The starting design is a nanobody that lays all three CDRs across helices and adjoining loops of its target, a Pseudomonas protein containing an antitoxin Xre/MbcA/ParS toxin-binding domain. Every structure and binding outcome here is a computational prediction, not a measurement.

Target: MHLCVEFRENKIDKQVLEAATSLFGGDKQKALNWLNSPARALGGVKPVDASTNDVLLLINRLEYGVLQ

Starting nanobody, numbered sequentially: QVQLVETGGGLVQPGGSLRLSCTASGFTSSISAMRWVRQAPGKGLEWLSGIRVYDGTTTYADSVKGRFTISRDNAKNTLYLQMNSLQPDDTAVYFCAATRVPPGPDGLDPVRRDYWGQGTQVTVSS

Here is the predicted structure of the unmutated complex.
């Protein structure tokens, strides 16, 4: 039954979930745990509550370091 | 521990090609991304190209786009850099790097762990 999921979980942007899963080497559970946890790099905001672009930029910095 | 070993460097004439290899060994599970970085004489580090291990997505710096190709053989844990149309200003030590991003305590604030090879010299000269 699918109905209870919507009341207990933020809908996660597909692009963010795919990028976060890749960040953790394909481990979706680690990605979901991180996405739902406060992140210091986001000022204490959870990635699921931050803008998609901010989260994707953070993931890129974690993977490659600062590209500037 | 992850160990990275680069090979394939050497002396090449302008316009020539080289293929660099970087073999990862040790604790290689959960490597998130790999990349090539170079350091020309008297200069800082220059990021060249990267690849995400899980989905194969590649990225290139503008300075090498179209001339260099990054690829990875997943079964061998080996990263490649095909370098074509080499010019004297491509002379540098080329480093392979790998990044793991383990979750922090209780899944908070992931921590980047970088691993670097010793580098391989590429010299482009007549």
């Amino acid at each position: 039954m699918h109905l209870c999921v919507e009341f207990r979980e933020n809908k996660i942007d597909k692009q963010v979930l795919e990028a976060a899963t890749s960040l953790f080497g394909g481990d979706k559970q680690k990605a979901l745990n991180w996405l739902n946890s406060p992140a210091r790099a986001l000022g204490g905001v959870k990635p699921v509550d931050a803008s998609t672009n901010d989260v994707l930029l953070l993931i890129n910095r974690l993977e490659y370091g600062v590209l500037q | 521990q992850v160990q990275l070993v680069e090979t394939g460097g050497g002396l090449v004439q302008p316009g020539g090609s080289l293929r660099l290899s970087c073999t990862a060994s040790g604790f290689t599970s959960s490597i998130s991304a790999m990349r090539w970085v170079r350091q020309a004489p008297g200069k800082g580090l220059e990021w060249l190209s990267g690849i995400r291990v899980y989905d194969g997505t590649t990225t290139y710096a503008d300075s090498v786009k179209g001339r260099f190709t990054i690829s990875r053989d997943n079964a061998k844990n080996t990263l490649y850099l095909q370098m074509n149309s080499l010019q004297p200003d491509d002379t540098a030590v080329y480093f392979c790097a790998a990044t793991r991003v383990p979750p922090g305590p209780d899944g908070l604030d992931p921590v980047r762990r970088d691993y670097w090879g010793q580098g391989t010299q590429v010299t482009v000269s007549s």

From CDR3, V101, P103 and P110 cover a hydrophobic patch formed by target L23, F24, W34 and L62. The binder's D109 makes a salt bridge with target R40, and its R112 hydrogen-bonds to the backbone of target R61 and L62. Binder A33, R35, I51, R52 and T99 gather around target E63 and Y64, while binder S32 and Y54 meet the target's S22–G26 stretch and framework W47 rests on target L67. All mutations are in the binder, and each variant is built on and compared with the incumbent, the best design so far.

T99R + L108R replaces a threonine that lies against target E63 and hydrogen-bonds to its backbone, and a leucine that grazes target S37. Following these mutations, the predicted complex is about equally stable, and the start remains the incumbent. R99 adds a salt bridge to target E63, while R108 meets target S37 and makes a backbone hydrogen bond to target W34. Binder A33 and W47 lose their packing, which may cancel the gains.

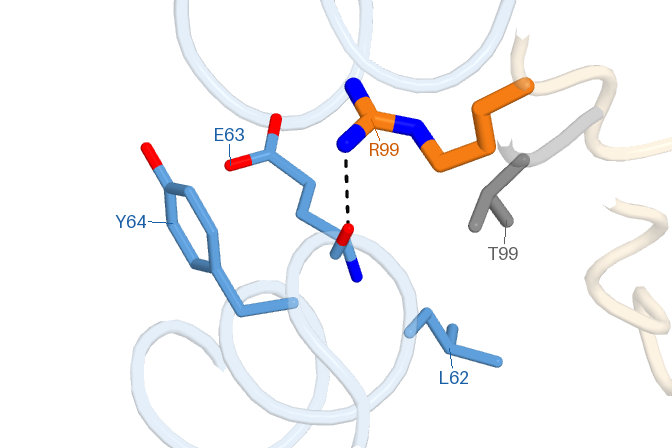
T99R beside target L62, E63 and Y64, with the old side chain gray, the new one orange and target residues blue. The close-ups each come from a single predicted structure, whose polar contacts are dashed; the text counts only contacts that most of the models share.

S32D alters a CDR1 serine that hydrogen-bonds to the backbone of target L23. The predicted effect is unfavorable for binding. No reliable pose emerges, but a likely reason is that a charged aspartate cannot donate a hydrogen bond to a backbone carbonyl as serine can.

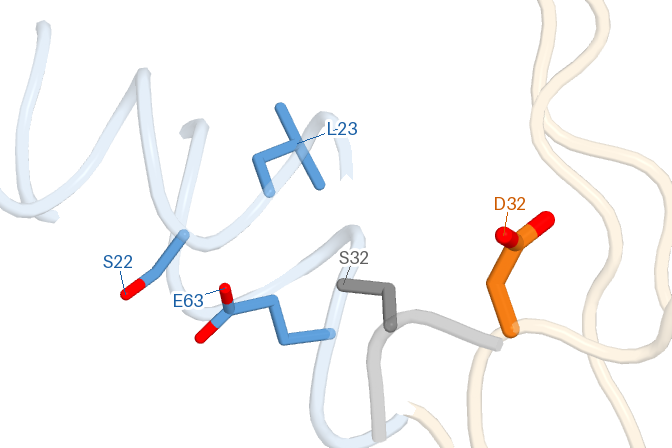
S32D with target S22, L23 and E63.

A33V + L108Y enlarges both the CDR1 alanine against target E63 and Y64 and the CDR3 leucine at the edge of target S37. The pair is expected to strengthen the complex and becomes the incumbent. V33 keeps the same partners, and Y108 settles against target S37. Elsewhere, gains include a salt bridge from binder D106 to target R40, while binder I51 and T99 lose their hydrogen bonds. Fuller packing plausibly helps, though neither mutation can take the credit alone.

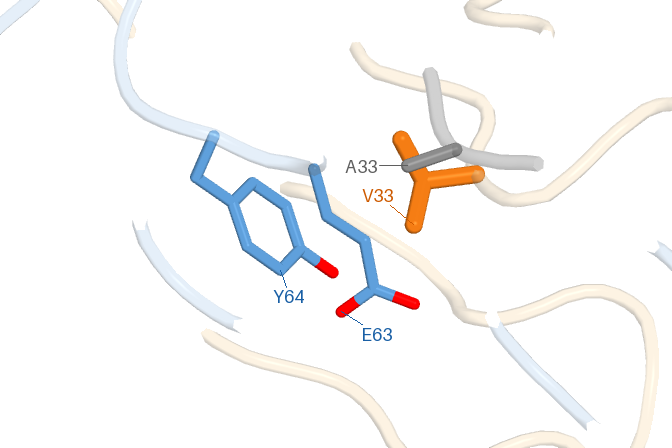
A33V with target E63 and Y64.

P110L + D114V changes the CDR3 proline seated on target F24, W34 and L62, along with an aspartate in that loop that has no lasting target contact. With both in place, the modelled complex is far less stable. The binder cannot be placed with confidence. Losing the proline ring could disturb the loop, but this variant does not separate the two mutations.

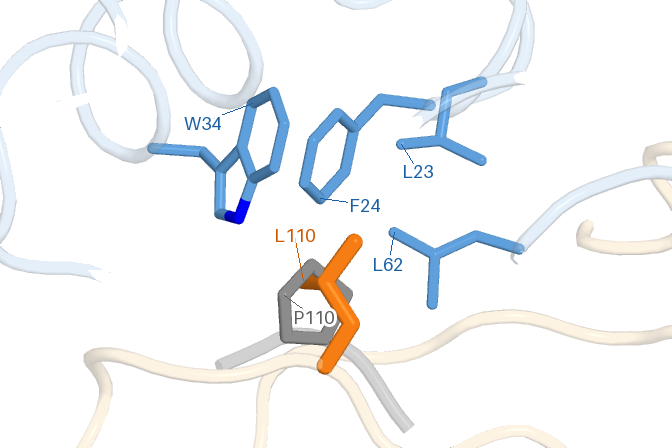
P110L among target L23, F24, W34 and L62.

P103S + Y108F exchanges the CDR3 proline on target F24 and K30 and strips the hydroxyl from the tyrosine on target S37. The computed effect on binding is unfavorable. S103 makes no steady contact, and F108 only brushes target S37 and R40. A small polar residue probably covers the hydrophobic patch poorly, although the missing hydroxyl may also matter.

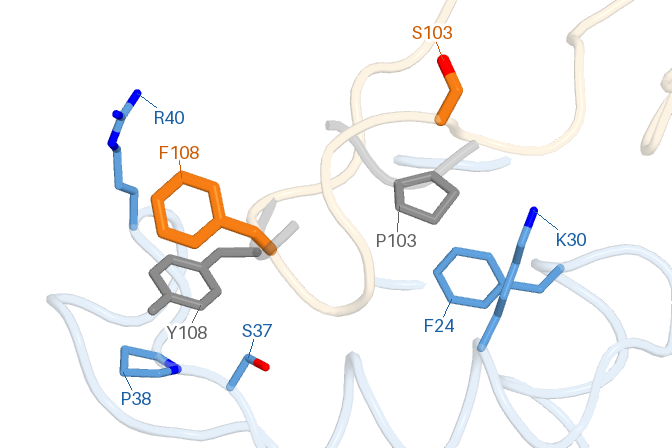
P103S + Y108F with target F24, K30, S37 and R40.

I31S + S32Y changes neighbors in CDR1. I31 grazes target G25, while S32 in the incumbent hydrogen-bonds to target E63 and the backbone of target S22 and L23. These mutations are expected to weaken the complex greatly. There is no dependable pose to inspect, but tyrosine may be too large for the polar niche that serine occupies.

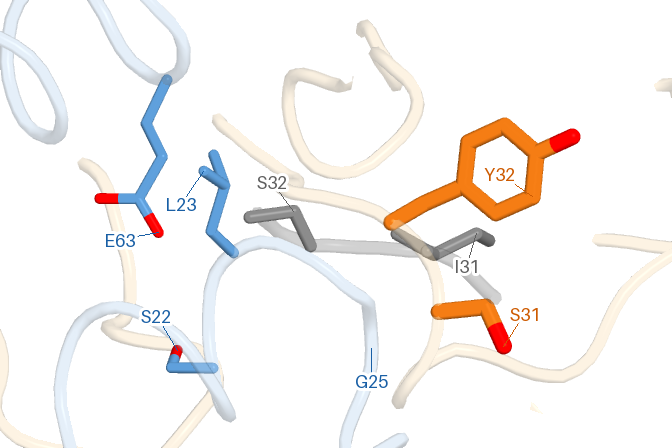
I31S + S32Y laid onto the incumbent's pose, with target S22, L23, G25 and E63.

P103W + P110V replaces two CDR3 prolines, the first on target F24 and K30, the second on target F24, W34 and L62. Following the swap, predicted stability is about the same, so the incumbent stays. V110 keeps the proline's partners, and W103 shifts to target W34 and S37. Apparently neither proline is indispensable when hydrophobic side chains still cover the patch.

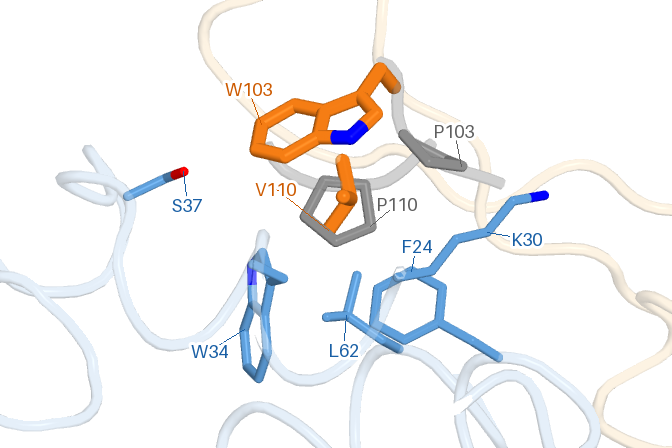
P103W + P110V with target F24, K30, W34, S37 and L62.

G107S + R112L alters a CDR3 glycine with no steady contact and the arginine that now lies against target Y64 and hydrogen-bonds to the backbone of target L62 and E63. The predicted effect is strongly unfavorable, and the binding mode becomes uncertain. Arginine suits the exposed carbonyls at a helix end, to which leucine's side chain can donate nothing. That is a likely cause, though the loop may also need glycine's flexibility.

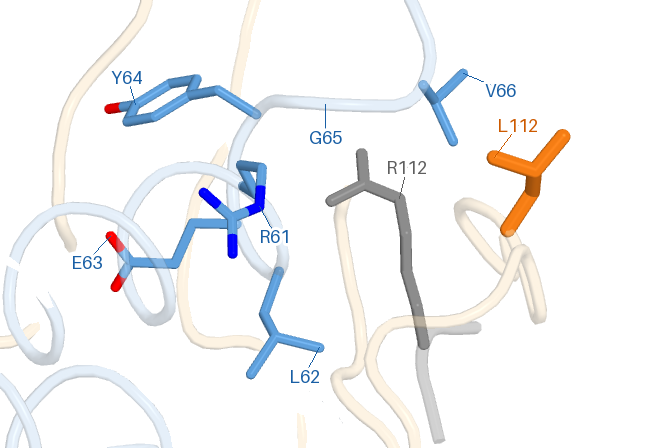
R112L laid onto the incumbent's pose, beside target R61 through V66.

D114V alone changes the CDR3 aspartate that has no regular partner on the target. It is expected to weaken the complex greatly, leaving no trustworthy pose. Interface contacts do not explain this, but the aspartate may support the loop's shape from within the binder. This mutation could account for the P110L + D114V result by itself, so the effect of P110L remains unknown.

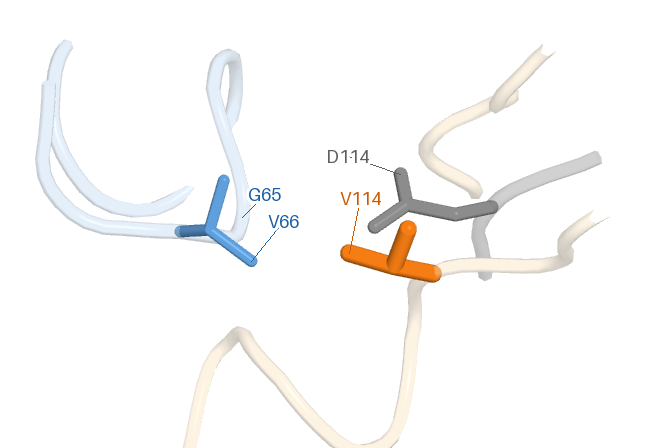
D114V with target G65 and V66.

S30R + G50K puts long, positive side chains at a CDR1 serine that skims target G25 and a CDR2 glycine that skims target Y64. The resulting complex is predicted to be far less stable, with no well-defined arrangement. Lysine may crowd target Y64, and arginine may be repelled by target K30, but their shares cannot be told apart.

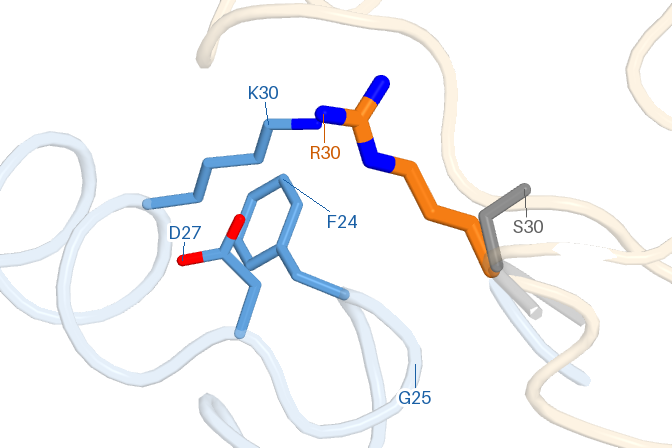
S30R laid onto the incumbent's pose, with target F24, G25, D27 and K30.

Y54L + G107K replaces the CDR2 tyrosine lying across target T21, S22 and G26, together with the CDR3 glycine that lacks a steady contact. The computed effect is strongly unfavorable for binding, and no convincing pose results. A flat ring may fit this helix end better than branched leucine, although losing the glycine is again a possible cause.

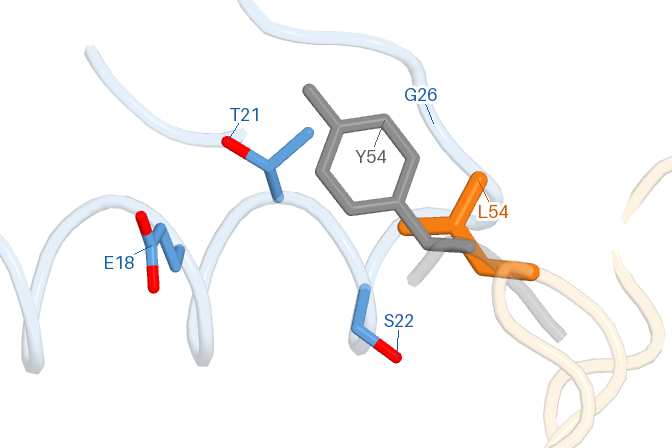
Y54L with target E18, T21, S22 and G26.

Y54N + V101T shrinks the same tyrosine and introduces a hydroxyl at the CDR3 valine on target L23 and L62. The pair is expected to weaken the complex severely. Its contacts cannot be read reliably, but both mutations remove nonpolar surface from packed positions, and either could be responsible.

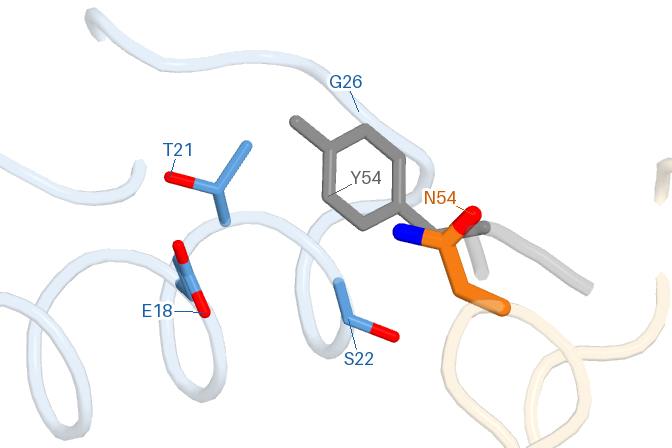
Y54N with target E18, T21, S22 and G26.

D55T removes the charge from a CDR2 residue with no persistent target contact. Following this mutation, the predicted complex is more stable, and the variant becomes the incumbent. T55 rests against target E18, binder R52 gains a hydrogen bond to target N60, and binder R112 moves its packing from target Y64 to L62. Relieving repulsion between the aspartate and the target's glutamate probably lets CDR2 sit closer.

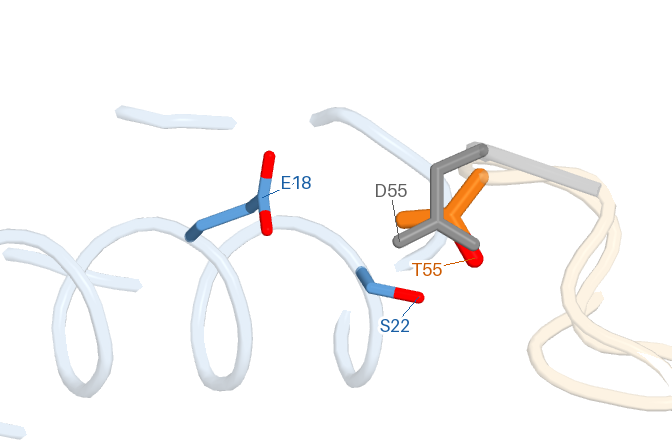
D55T with target E18 and S22.

G50E + V101L places an acid at the glycine beside target Y64 and lengthens the valine on target L23 and L62. The predicted effect is strongly unfavorable. No credible pose is found, and added bulk at either site could be the reason, with the cost of burying a charge a further possibility at binder position 50.

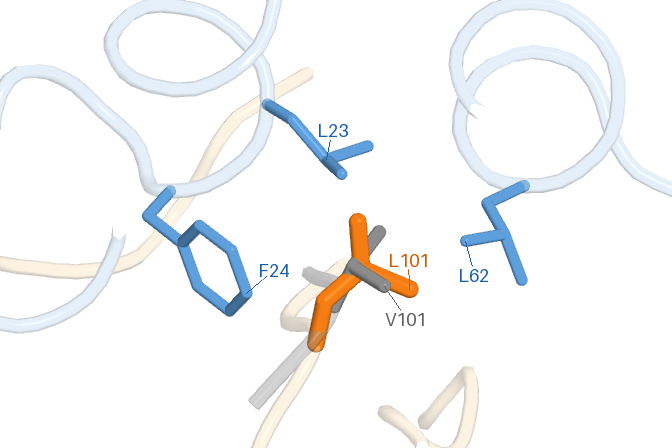
V101L with target L23, F24 and L62.

V33E + Y54E puts glutamate in place of the valine on target E63 and Y64 and the tyrosine on target T21, S22 and G26. This is expected to weaken the complex greatly, and the binder's placement is unresolved. The likely trouble is that packing residues give way to negative charges facing a surface that already carries target E18 and E63.

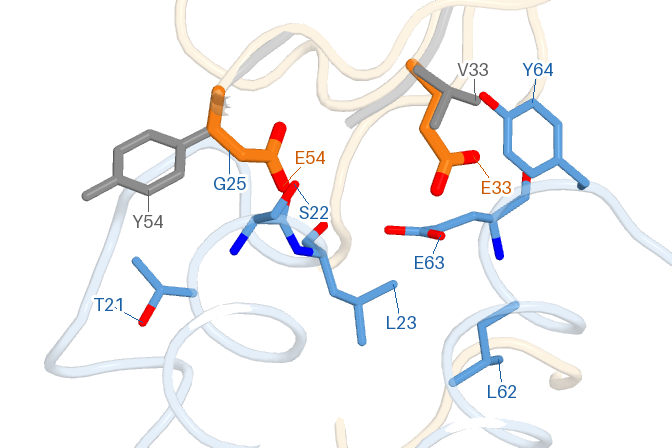
V33E + Y54E laid onto the incumbent's pose, with target T21, S22, E63 and Y64.

D109G + R113L changes the CDR3 aspartate that holds target R40 by packing, a salt bridge and a hydrogen bond to its backbone, plus an arginine with no steady contact. Afterward, the modelled complex is less stable. Neither new residue engages the target consistently. Losing the hold on target R40 is the simplest explanation, though R113L could act through the loop's shape.

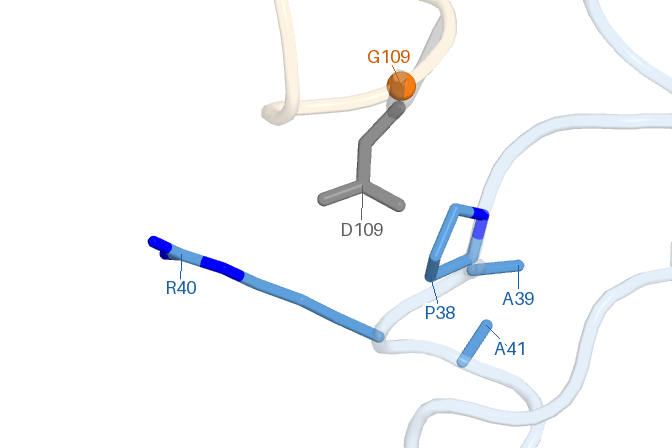
D109G with target P38, A39, R40 and A41.

P102T + P103L replaces consecutive CDR3 prolines, the first just reaching target F24 and the second resting on target F24 and K30. The predicted effect is favorable for binding, making this the incumbent. T102 remains peripheral, while L103 lies against target F24 and W34. Binder V101 trades target L62 for F24, and binder P110 picks up target L62. Leucine plausibly fits the aromatic patch better than serine or bulky tryptophan, but a freer backbone at position 102 may contribute.

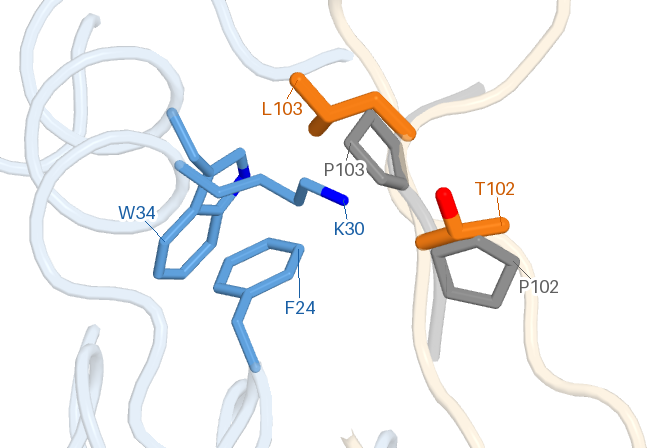
P102T + P103L with target F24, K30 and W34.

Y108L + D109E returns the tyrosine on target S37 to leucine and lengthens the aspartate paired with target R40. The complex is expected to be essentially unchanged in stability, and the incumbent is kept. L108 only skims target W34 and S37. E109 loses the salt bridge but retains the packing on target R40 and the bond to its backbone, suggesting that neither the bridge nor the tyrosine is essential here.

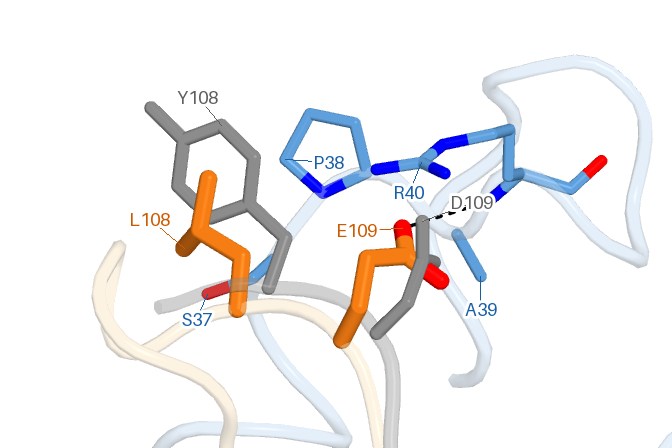
Y108L + D109E with target S37, P38, A39 and R40.

G50A adds a methyl group to the CDR2 glycine in light contact with target Y64. Following this mutation, the predicted complex is less stable. A50 still only grazes that tyrosine. Binder R35 gains a hydrogen bond to the backbone of target E63, while binder R52 leans onto target Y64 and loses its bond to target N60. Even slight bulk seems to shift the neighbors, consistent with the larger losses in the variants carrying lysine or glutamate here.

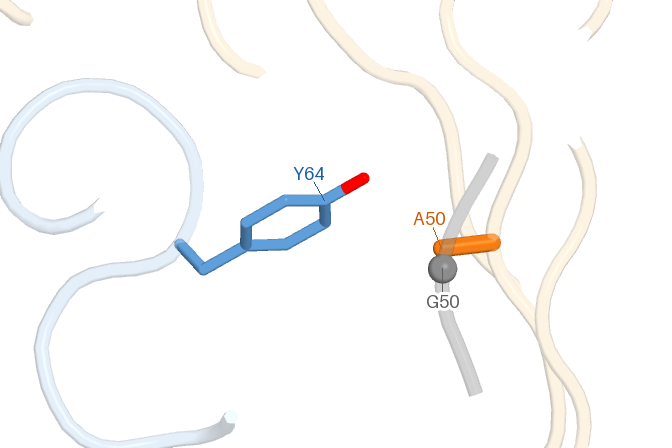
G50A with target Y64.

The best design overall carries A33V + D55T + P102T + P103L + L108Y. It ranks far above the start in predicted binding, and its modelled interface is moderately confident.

Final sequence: QVQLVETGGGLVQPGGSLRLSCTASGFTSSISVMRWVRQAPGKGLEWLSGIRVYTGTTTYADSVKGRFTISRDNAKNTLYLQMNSLQPDDTAVYFCAATRVTLGPDGYDPVRRDYWGQGTQVTVSS

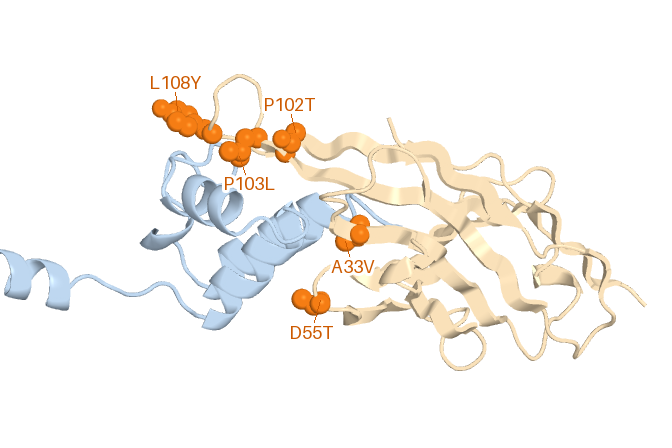
The final complex, with the target pale blue, the binder pale orange and side chains that differ from the start as orange spheres.

The predictions favor a binder whose CDR3 covers target L23, F24, W34 and L62 with nonpolar side chains: valine at 101, leucine at 103 and proline at 110, where valine is also tolerated alongside P103W. Around that patch they favor an acid at binder position 109 for target R40 and arginine at 112 for the backbone around target L62. Binder position 108 is more forgiving. In CDR1 and CDR2, the preferred set is a small hydrogen-bond donor at 32, valine at 33 against target E63 and Y64, arginine at 52 for target N60 and E63, tyrosine at 54, and neutral threonine at 55 beside target E18.

Single mutations argue against aspartate at binder positions 32 or 55, even a small side chain at 50, and valine in place of D114, despite its lack of target contact. Evidence from paired mutations is less direct, but it also favors avoiding bulk at 32, acids at 33 and 54, and polar residues over the hydrophobic patch, and leaving the binder's Y54, V101, G107 and R112 in place.